The surface that this binder covers is a patch of helices and connecting loops on an XRE family transcriptional regulator from Alphaproteobacteria, where alanines and leucines lie among acidic and basic side chains. The binder is a nanobody of 113 residues with three variable loops, CDR1 to CDR3. All structures and binding effects here are computed rather than measured, and may be mistaken.

Target sequence: MAKLAVTASGGNVFADLGLADAEGQHVKAGLVSKLAEVIADRGLSQTAAAKLTGISQPDLSKVLRGRFRDFSEARLMRALAALDSEVEITVRHDGREIGDPIRVRASA

Starting nanobody: QVQLQESGGGLVQPGGSLRLSCAASGTDFGLYFMGWYRQAPGKERELVASIFFDGRTKYAESVEGRFTISRDNVKNTLYLQMNSLKPEDTAMYYCRDLVSFSWGQGTQVTVSS

Modelled complex:
């Protein structure tokens, strides 16, 4: 059994969106939650968060409100990396990691 | 636009308790990404507690075990329960909505004998 670990505990505010790819949206929701956490931890202003992530202020507000259909997981992961967070993707099958972790970098 | 109003601050003796409230109003508001910050005189504003849309919470090390952040989505109110207060907890406390980046005006907490 292969798992991609994403936390979606509690109310899923995205459940009312009728999204066909619910698992893909759980990954984005998890990434958005972590993005919000880093912004809060660093006390970033809206302007600073937009500058560092490369996501415009209106788009950042939209994403944090749960409207991220047009944002890729890759873009969200790069935003986290741009905020000095380490993002790694690990896949497990039958409890064992498959290959090395995939590391996500801020744009080159 | 979102408006945030803090209340519940005051003067309290060391070891005492206070419960701060942050009432939220306006359009596009959700209590999904919220935080409490504080700023003591002569110091920079610091994050005290945060709460996220999945219910996960995070606390500054200096307050962990003593403070509890919570929210009531029916009342659109964020809370900070502060127990075992110490003089170093004296600060202006601000509520913040991370979605709109809005701040409240603050409520003063003073811990002294």
């Amino acid at each position: 059994m292969a798992k991609l670990a994403v936390t979606a505990s509690g109310g899923n505010v995205f459940a009312d969106l009728g999204l066909a790819d619910a698992e893909g949206q759980h990954v984005k929701a998890g990434l958005v939650s972590k993005l919000a956490e880093v912004i809060a931890d660093r006390g970033l202003s809206q302007t600073a968060a937009a500058k560092l992530t490369g996501i415009s202020q209106p788009d950042l507000s939209k994403v944090l409100r749960g409207r991220f259909r047009d944002f890729s997981e890759a873009r969200l992961m790069r935003a986290l990396a741009a905020l000095d967070s380490e993002v790694e993707i690990t896949v497990r099958h039958d409890g064992r990691e498959i290959g090395d972790p995939i590391r996500v970098r801020a744009s080159a | 636009q979102v408006q945030l109003q803090e209340s519940g601050g005051g003067l309290v003796q060391p070891g005492g308790s206070l419960r701060l409230s942050c009432a939220a109003s306006g359009t596009d508001f959700g209590l999904y990404f919220m935080g409490w910050y504080r700023q003591a005189p002569g110091k920079e504003r610091e994050l005290v507690a945060s709460i996220f849309f999945d219910g996960r919470t995070k606390y500054a090390e200096s307050v962990e075990g003593r403070f509890t952040i919570s929210r009531d989505n029916v009342k659109n109110t964020l809370y900070l329960q502060m127990n075992s207060l110490k003089p170093e907890d004296t600060a202006m406390y601000y509520c913040r909505d991370l979605v709109s980046f809005s701040w409240g005006q603050g409520t003063q907490v003073t811990v002294s004998s």

Numbering is sequential along each chain and follows no antibody scheme. Each candidate is made from the baseline, the best design so far, and compared with it. The first baseline is the starting nanobody, which has no reliable modelled position on the target, so its residues have no assignable contacts.

The first candidate, R96Y, exchanges a positive charge in the binder's CDR3 for an aromatic ring. Predicted affinity goes down, and the replacement is dropped. The variant has no dependable pose either, so contacts cannot explain the decline.

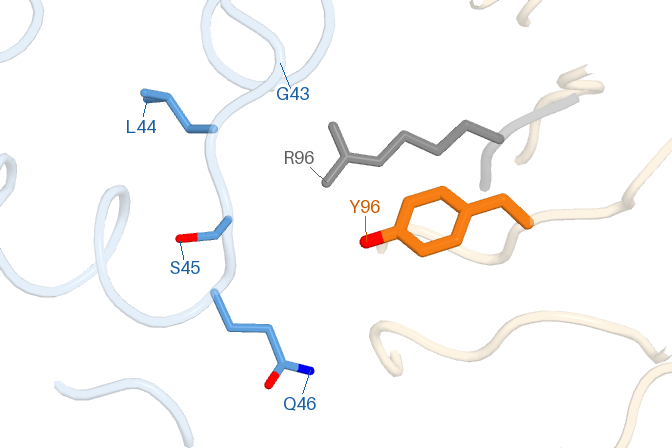
R96Y near target residues Gly43 to Gln46, with the old side chain gray, the new one orange and the target's residues blue. The close-ups each come from a single predicted structure, whose polar contacts are dashed; the discussion ignores those that don't recur across predictions.

D28N+R56Q+L98I neutralizes one charge in CDR1 and another in CDR2, and moves the branch point of a CDR3 side chain. Modelled with the target, this variant is seemingly a weaker binder and is set aside. Its placement remains uncertain, and no single replacement can be blamed.

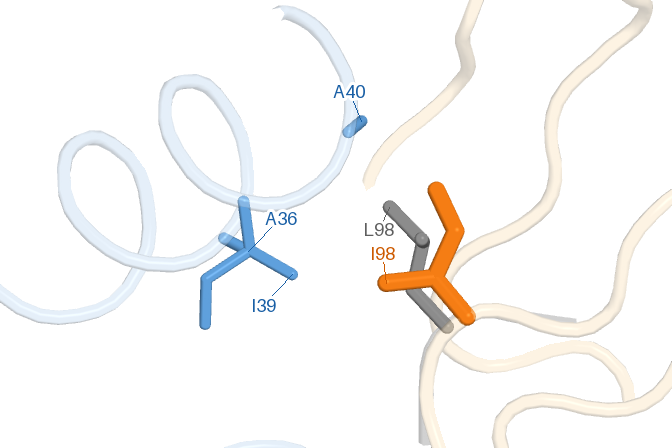
L98I with target residues Ala36, Ile39 and Ala40.

D28G+Y32P+F101L puts flexible glycine and rigid proline into CDR1 and removes a ring from CDR3. The interaction is predicted to weaken, so the baseline stands. Glycine and proline can both reshape a loop, but without a trustworthy pose that is only a possibility.

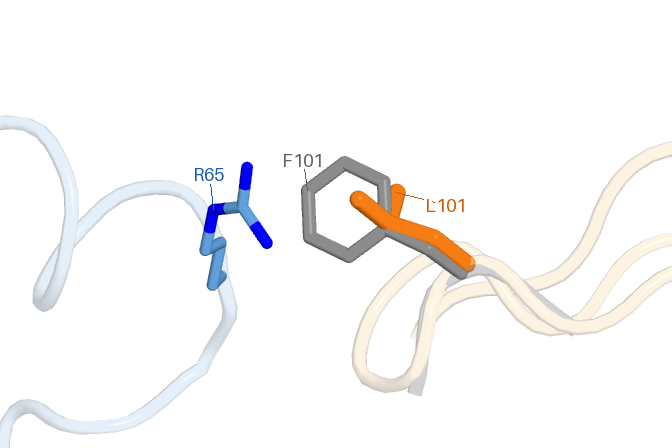
F101L with target Arg65, the old binder laid onto the new pose.

F33Y+D54N+S100V adds a hydroxyl in CDR1, removes a charge in CDR2 and makes a CDR3 position hydrophobic. The combination compromises predicted affinity and is not kept. The model again fails to place the binder firmly.

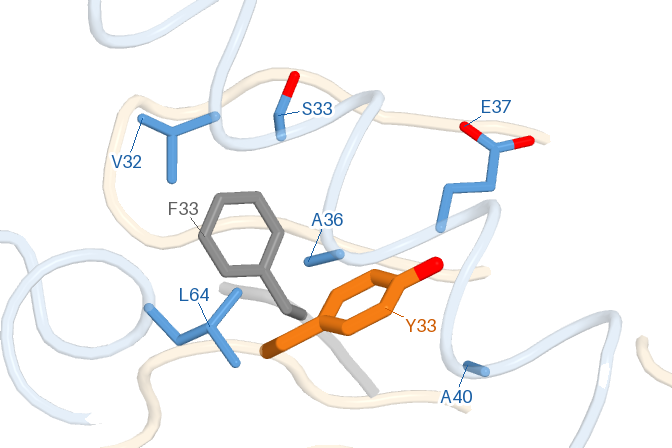
F33Y with target residues including Ala36, Glu37, Ala40 and Leu64.

F101Y adds just a hydroxyl to the CDR3 ring. This replacement weakens computed binding and is discarded. A hydroxyl is costly to bury without a partner, though no reliable structure shows whether that happens here.

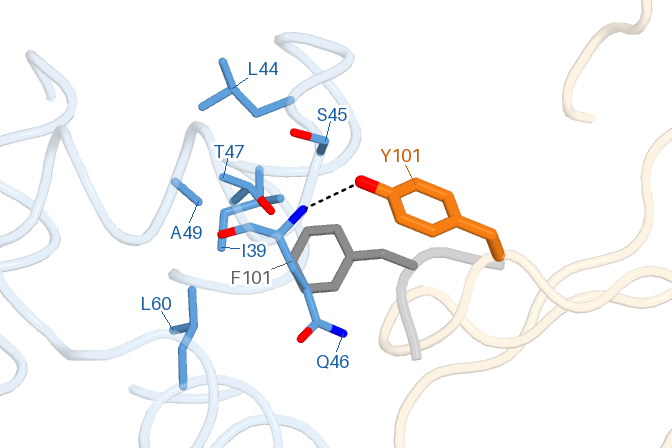
F101Y with target residues including Ile39, Leu44, Gln46 and Leu60.

F33A+F52Y+L98V shrinks hydrophobic side chains in CDR1 and CDR3 and adds a hydroxyl in CDR2. Predicted affinity falls, and the baseline is unchanged. Lost hydrophobic surface could contribute, but the pose is unresolved and the three effects cannot be separated.

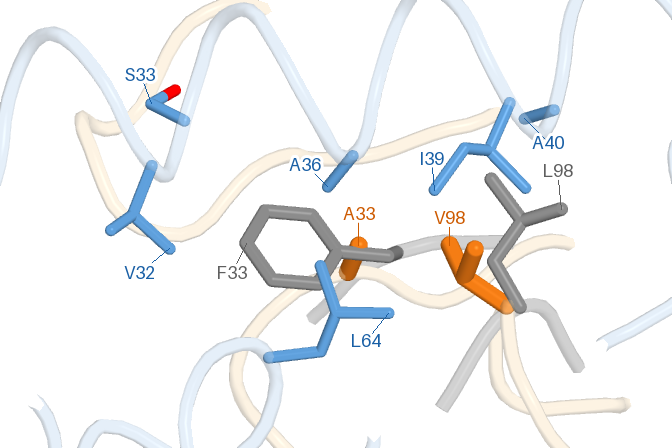
L98V and F33A with target residues including Ala36, Ile39, Ala40 and Leu64.

S100K replaces a small polar CDR3 side chain with a long, positively charged one. In the model the variant appears to bind more weakly, and it goes no further. There are no dependable contacts to say why.

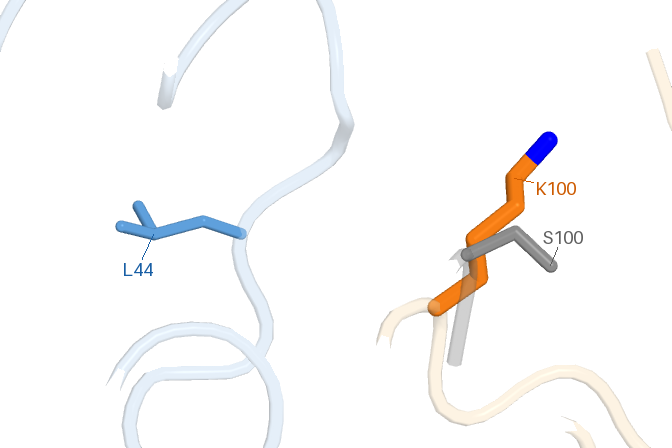
S100K with target Leu44, the old binder laid onto the new pose.

R56F trades a CDR2 arginine for a nonpolar ring. The computed interaction is weakened, and the arginine stays. The position loses its charge and its hydrogen-bond donors, but the unsettled pose leaves the cause open.

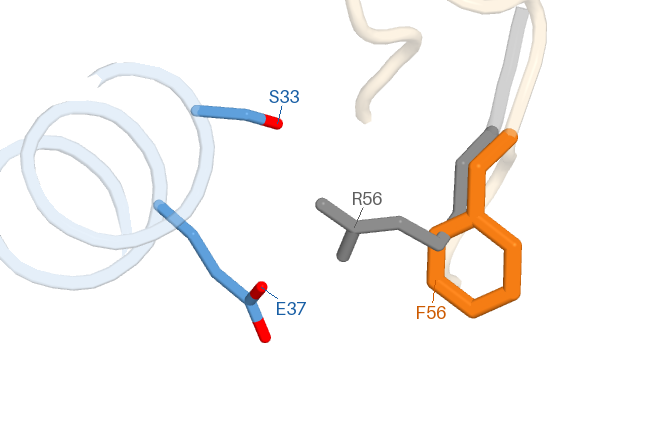
R56F with target residues Ser33 and Glu37.

F53N+D54N+F101H swaps phenylalanines in CDR2 and CDR3 for more polar residues and neutralizes a CDR2 aspartate. These replacements lower the expected affinity and are abandoned. The binder still finds no definite seat.

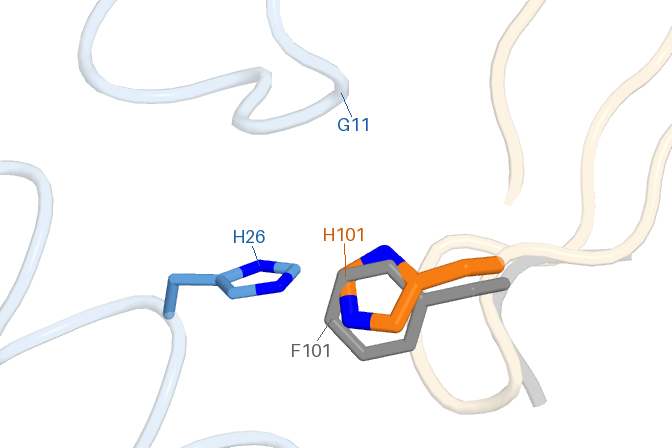
F101H with target residues Gly11 and His26, the old binder laid onto the new pose.

Y32S+F53W+V99S removes a ring from CDR1, enlarges one in CDR2 and makes a CDR3 position polar. The set strengthens predicted binding and becomes the baseline. The binder now has a pose that can be interpreted. Its Trp53 rests against target Ala29, while its Ser32 makes no consistent contact. Its Ser99 lies against target Leu64, hydrogen-bonds to that residue's backbone, and uses its own backbone to bond with target Ser61. A small hydroxyl plausibly suits the exposed backbone near a helix end, but the credit belongs to the three replacements together.

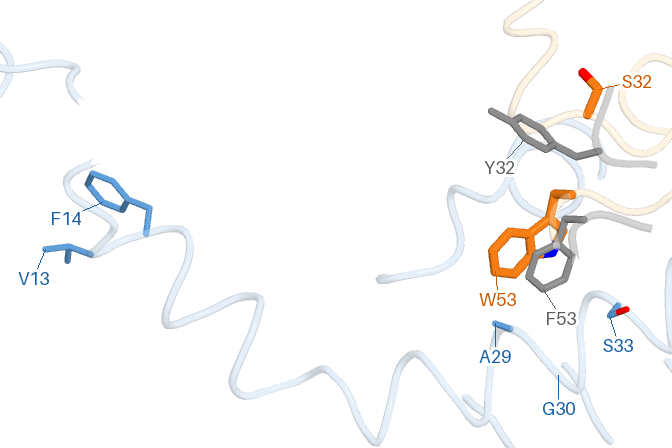
F53W and Y32S with target residues including Phe14, Ala29 and Ser33.

D28E lengthens the binder's Asp28, a CDR1 residue with no persistent target contact. Predicted affinity is flat, and the aspartate is retained. The glutamate only grazes target Arg65 and Arg67. Bringing opposite charges closer apparently gains little when no salt bridge forms.

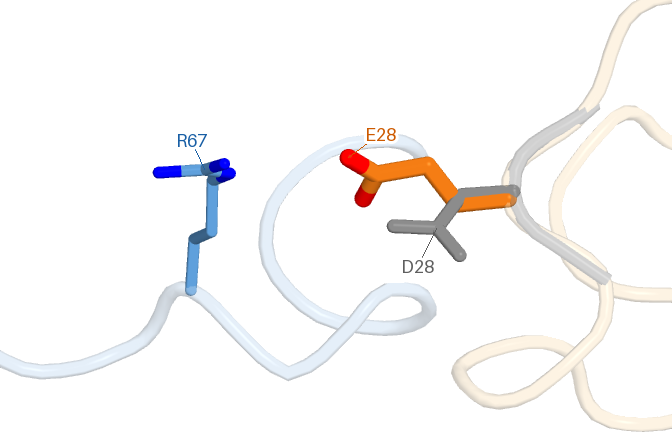
D28E with target Arg67, the old binder laid onto the new pose.

K58R alters the binder's Lys58 in CDR2, which lies against target Glu37 and forms salt bridges with both Glu37 and Asp41. The modelled variant is seemingly no different as a binder, so lysine stays. Arginine makes the same contacts, suggesting that either positive group serves this acidic pair. Elsewhere, binder Trp53 leaves target Ala29 and binder Ser99 loses its bond to target Ser61, with no evident net cost.

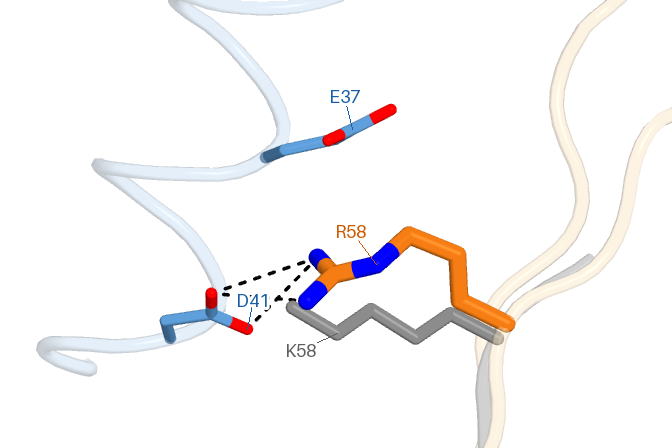
K58R with target residues Glu37 and Asp41.

L31S shortens the binder's Leu31 in CDR1, which only brushes target Leu64 and Arg65. The interaction is predicted to be greatly strengthened, and this candidate becomes the baseline. The pose shifts, and target Arg65 gains hydrogen bonds from three binder residues: the new Ser31, Thr27 and the backbone of Asp28. Binder Phe33 gives up target Leu64 and gains Ala40, while binder Trp53 parts from target Ala29. The likely reading is that a bulky, nonpolar leucine kept CDR1 from settling around the arginine, whose guanidinium group can donate several hydrogen bonds at once.

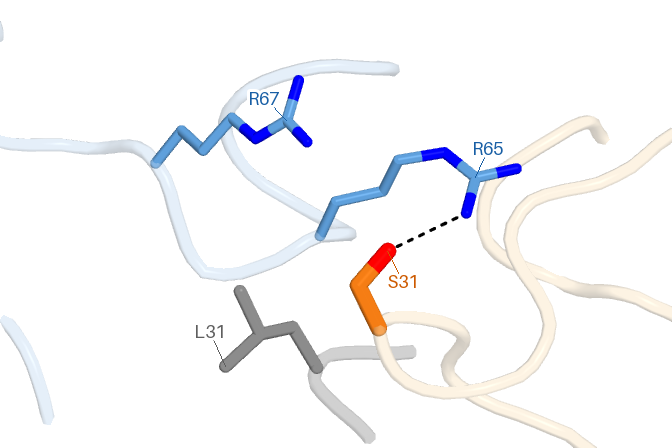
L31S with target residues Arg65 and Arg67.

L98I, now on its own, changes the binder's Leu98 in CDR3, which packs against target Ala40. The replacement boosts predicted affinity and is carried forward. Isoleucine covers the same alanine; elsewhere, binder Ser32 gains a hydrogen bond to target Arg65, and binder Ser99 loses its backbone bond to target Ser61. Branching nearer the backbone may adjust how the loops sit, although the local contact does not explain the gain. The same replacement was part of the unfavorable D28N+R56Q+L98I, so a combination tried on another baseline is a poor guide to its members.

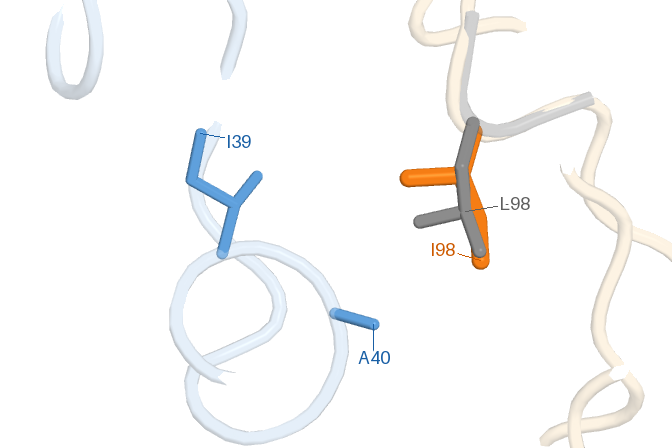
L98I with target residues Ile39 and Ala40.

I98Y puts a phenol ring in place of that isoleucine, the binder's contact with target Ala40. Computed binding weakens sharply, and isoleucine remains. The tyrosine reaches target Ile39 as well as Ala40, binder Trp53 meets target Val32, and binder Ser99 regains target Ser61. However, Ser99 loses both its packing and its hydrogen bond with target Leu64, and binder Ser31 releases target Arg65. The ring probably demands more room than this helix face offers, displacing contacts that matter more than those it adds.

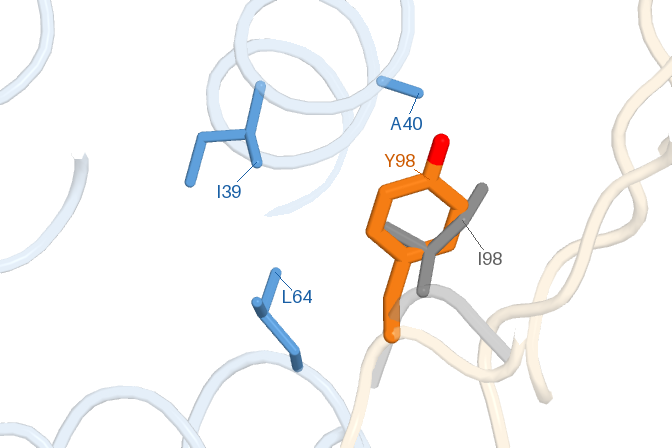
I98Y with target residues Ile39, Ala40 and Leu64.

S99T adds a methyl group to the binder's Ser99, which hydrogen-bonds to the backbone of target Leu64 and lies against Leu64 and Arg65. Predicted affinity drops, and serine is kept. Threonine preserves the packing but not the hydrogen bond, and binder Thr27, Asp28 and Ser31 all lose their bonds to target Arg65. The methyl may turn the hydroxyl away and crowd the arginine. A dislike of branching here would also fit the earlier gain when valine was replaced, though that change did not come alone.

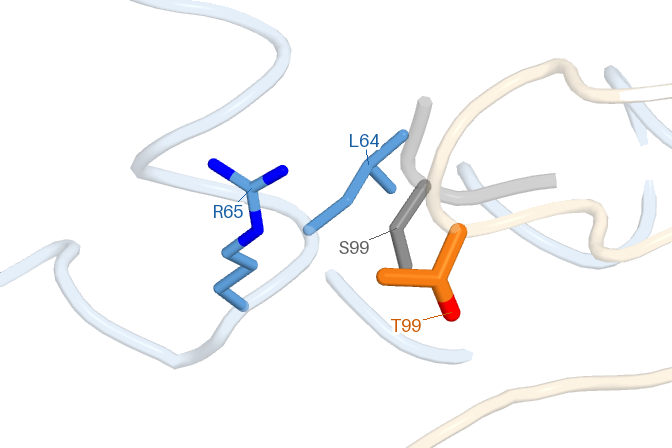
S99T with target residues Leu64 and Arg65.

S31N substitutes an amide for the hydroxyl of the binder's Ser31, which hydrogen-bonds to target Arg65. The modelled variant seems about as good a binder, and the baseline holds. Asparagine makes only glancing contact with target Leu64 and Arg65, much as leucine did, yet the other bonds to the arginine survive. The large gain from L31S therefore probably owes more to removing leucine and letting the loop settle than to serine's own hydrogen bond.

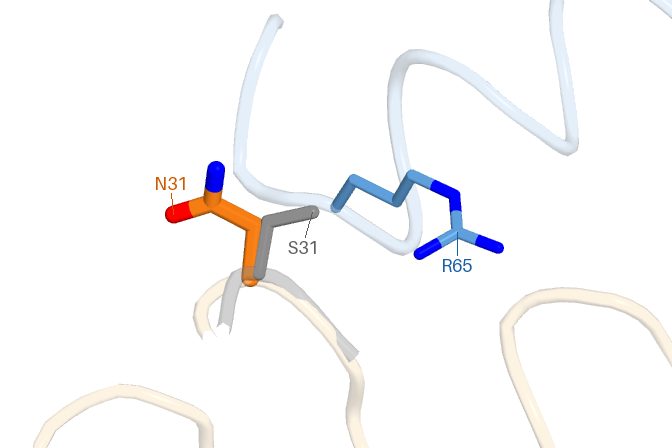
S31N with target Arg65.

F33W enlarges the binder's Phe33 in CDR1, which sits on target Ala36 and Ala40. In this variant the predicted interaction is much weakened, and phenylalanine stays. Tryptophan keeps target Ala36 but exchanges Ala40 for Glu37, while binder Phe52 loses its own packing against that glutamate. The two alanines seem to form a shallow seat that fits a single ring, from which the larger indole spills into its neighbor's space.

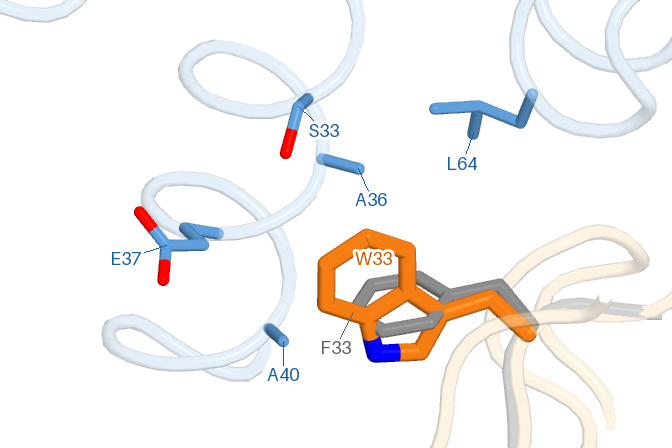
F33W with target residues including Ala36, Glu37 and Ala40.

The best design overall is L31S+Y32S+F53W+L98I+V99S. It is predicted to bind far better than the starting nanobody, although its modelled interface is only moderately certain.

Final nanobody: QVQLQESGGGLVQPGGSLRLSCAASGTDFGSSFMGWYRQAPGKERELVASIFWDGRTKYAESVEGRFTISRDNVKNTLYLQMNSLKPEDTAMYYCRDISSFSWGQGTQVTVSS

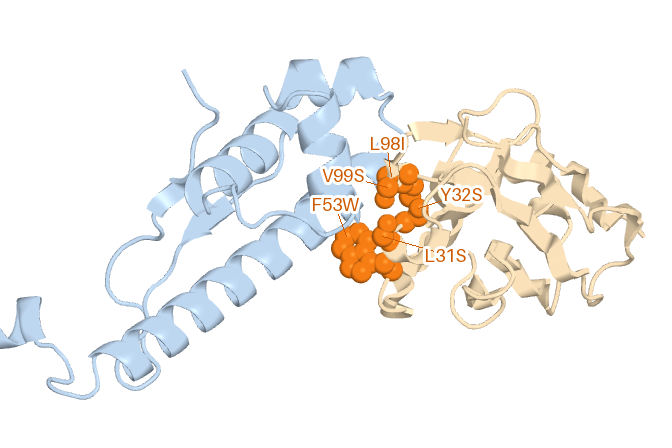
The whole final complex, with the target pale blue, the binder pale orange and the side chains that differ from the start as orange spheres.

On this target, the predictions favor a binder that surrounds Arg65 with polar partners. Binder Thr27, Ser31, Ser32 and the backbone of Asp28 hydrogen-bond to it, binder Asp97 supplies a salt bridge, and binder Trp53 lies across it and the flanking Leu64 and Gly66. Binder position 31 does best with a compact polar residue, serine or asparagine, and position 99 with serine, which bonds to the backbone of target Leu64.

The helix face at target Ala36 and Ala40 favors hydrophobic side chains of measured size: phenylalanine at binder position 33 and isoleucine at 98, supported by Phe52 and the framework residues Tyr37 and Leu47. Target Glu37 pairs with a positive charge at binder position 58, where lysine and arginine are predicted to serve equally. Binder Phe101 fills a largely hydrophobic site that includes target Ile39, Leu44, Ala49, Leu60 and Leu64, while binder Arg56 and Arg96 hydrogen-bond to target Ser33 and the Leu44 backbone, respectively. These last three binder positions were varied only without a reliable pose, so their preferences are less well established.

What the predictions disfavor is misplaced bulk: leucine at binder position 31, tryptophan at 33, tyrosine at 98, and even the extra methyl of threonine at 99. In these models, a larger side chain is not worth the neighboring contacts that it disrupts.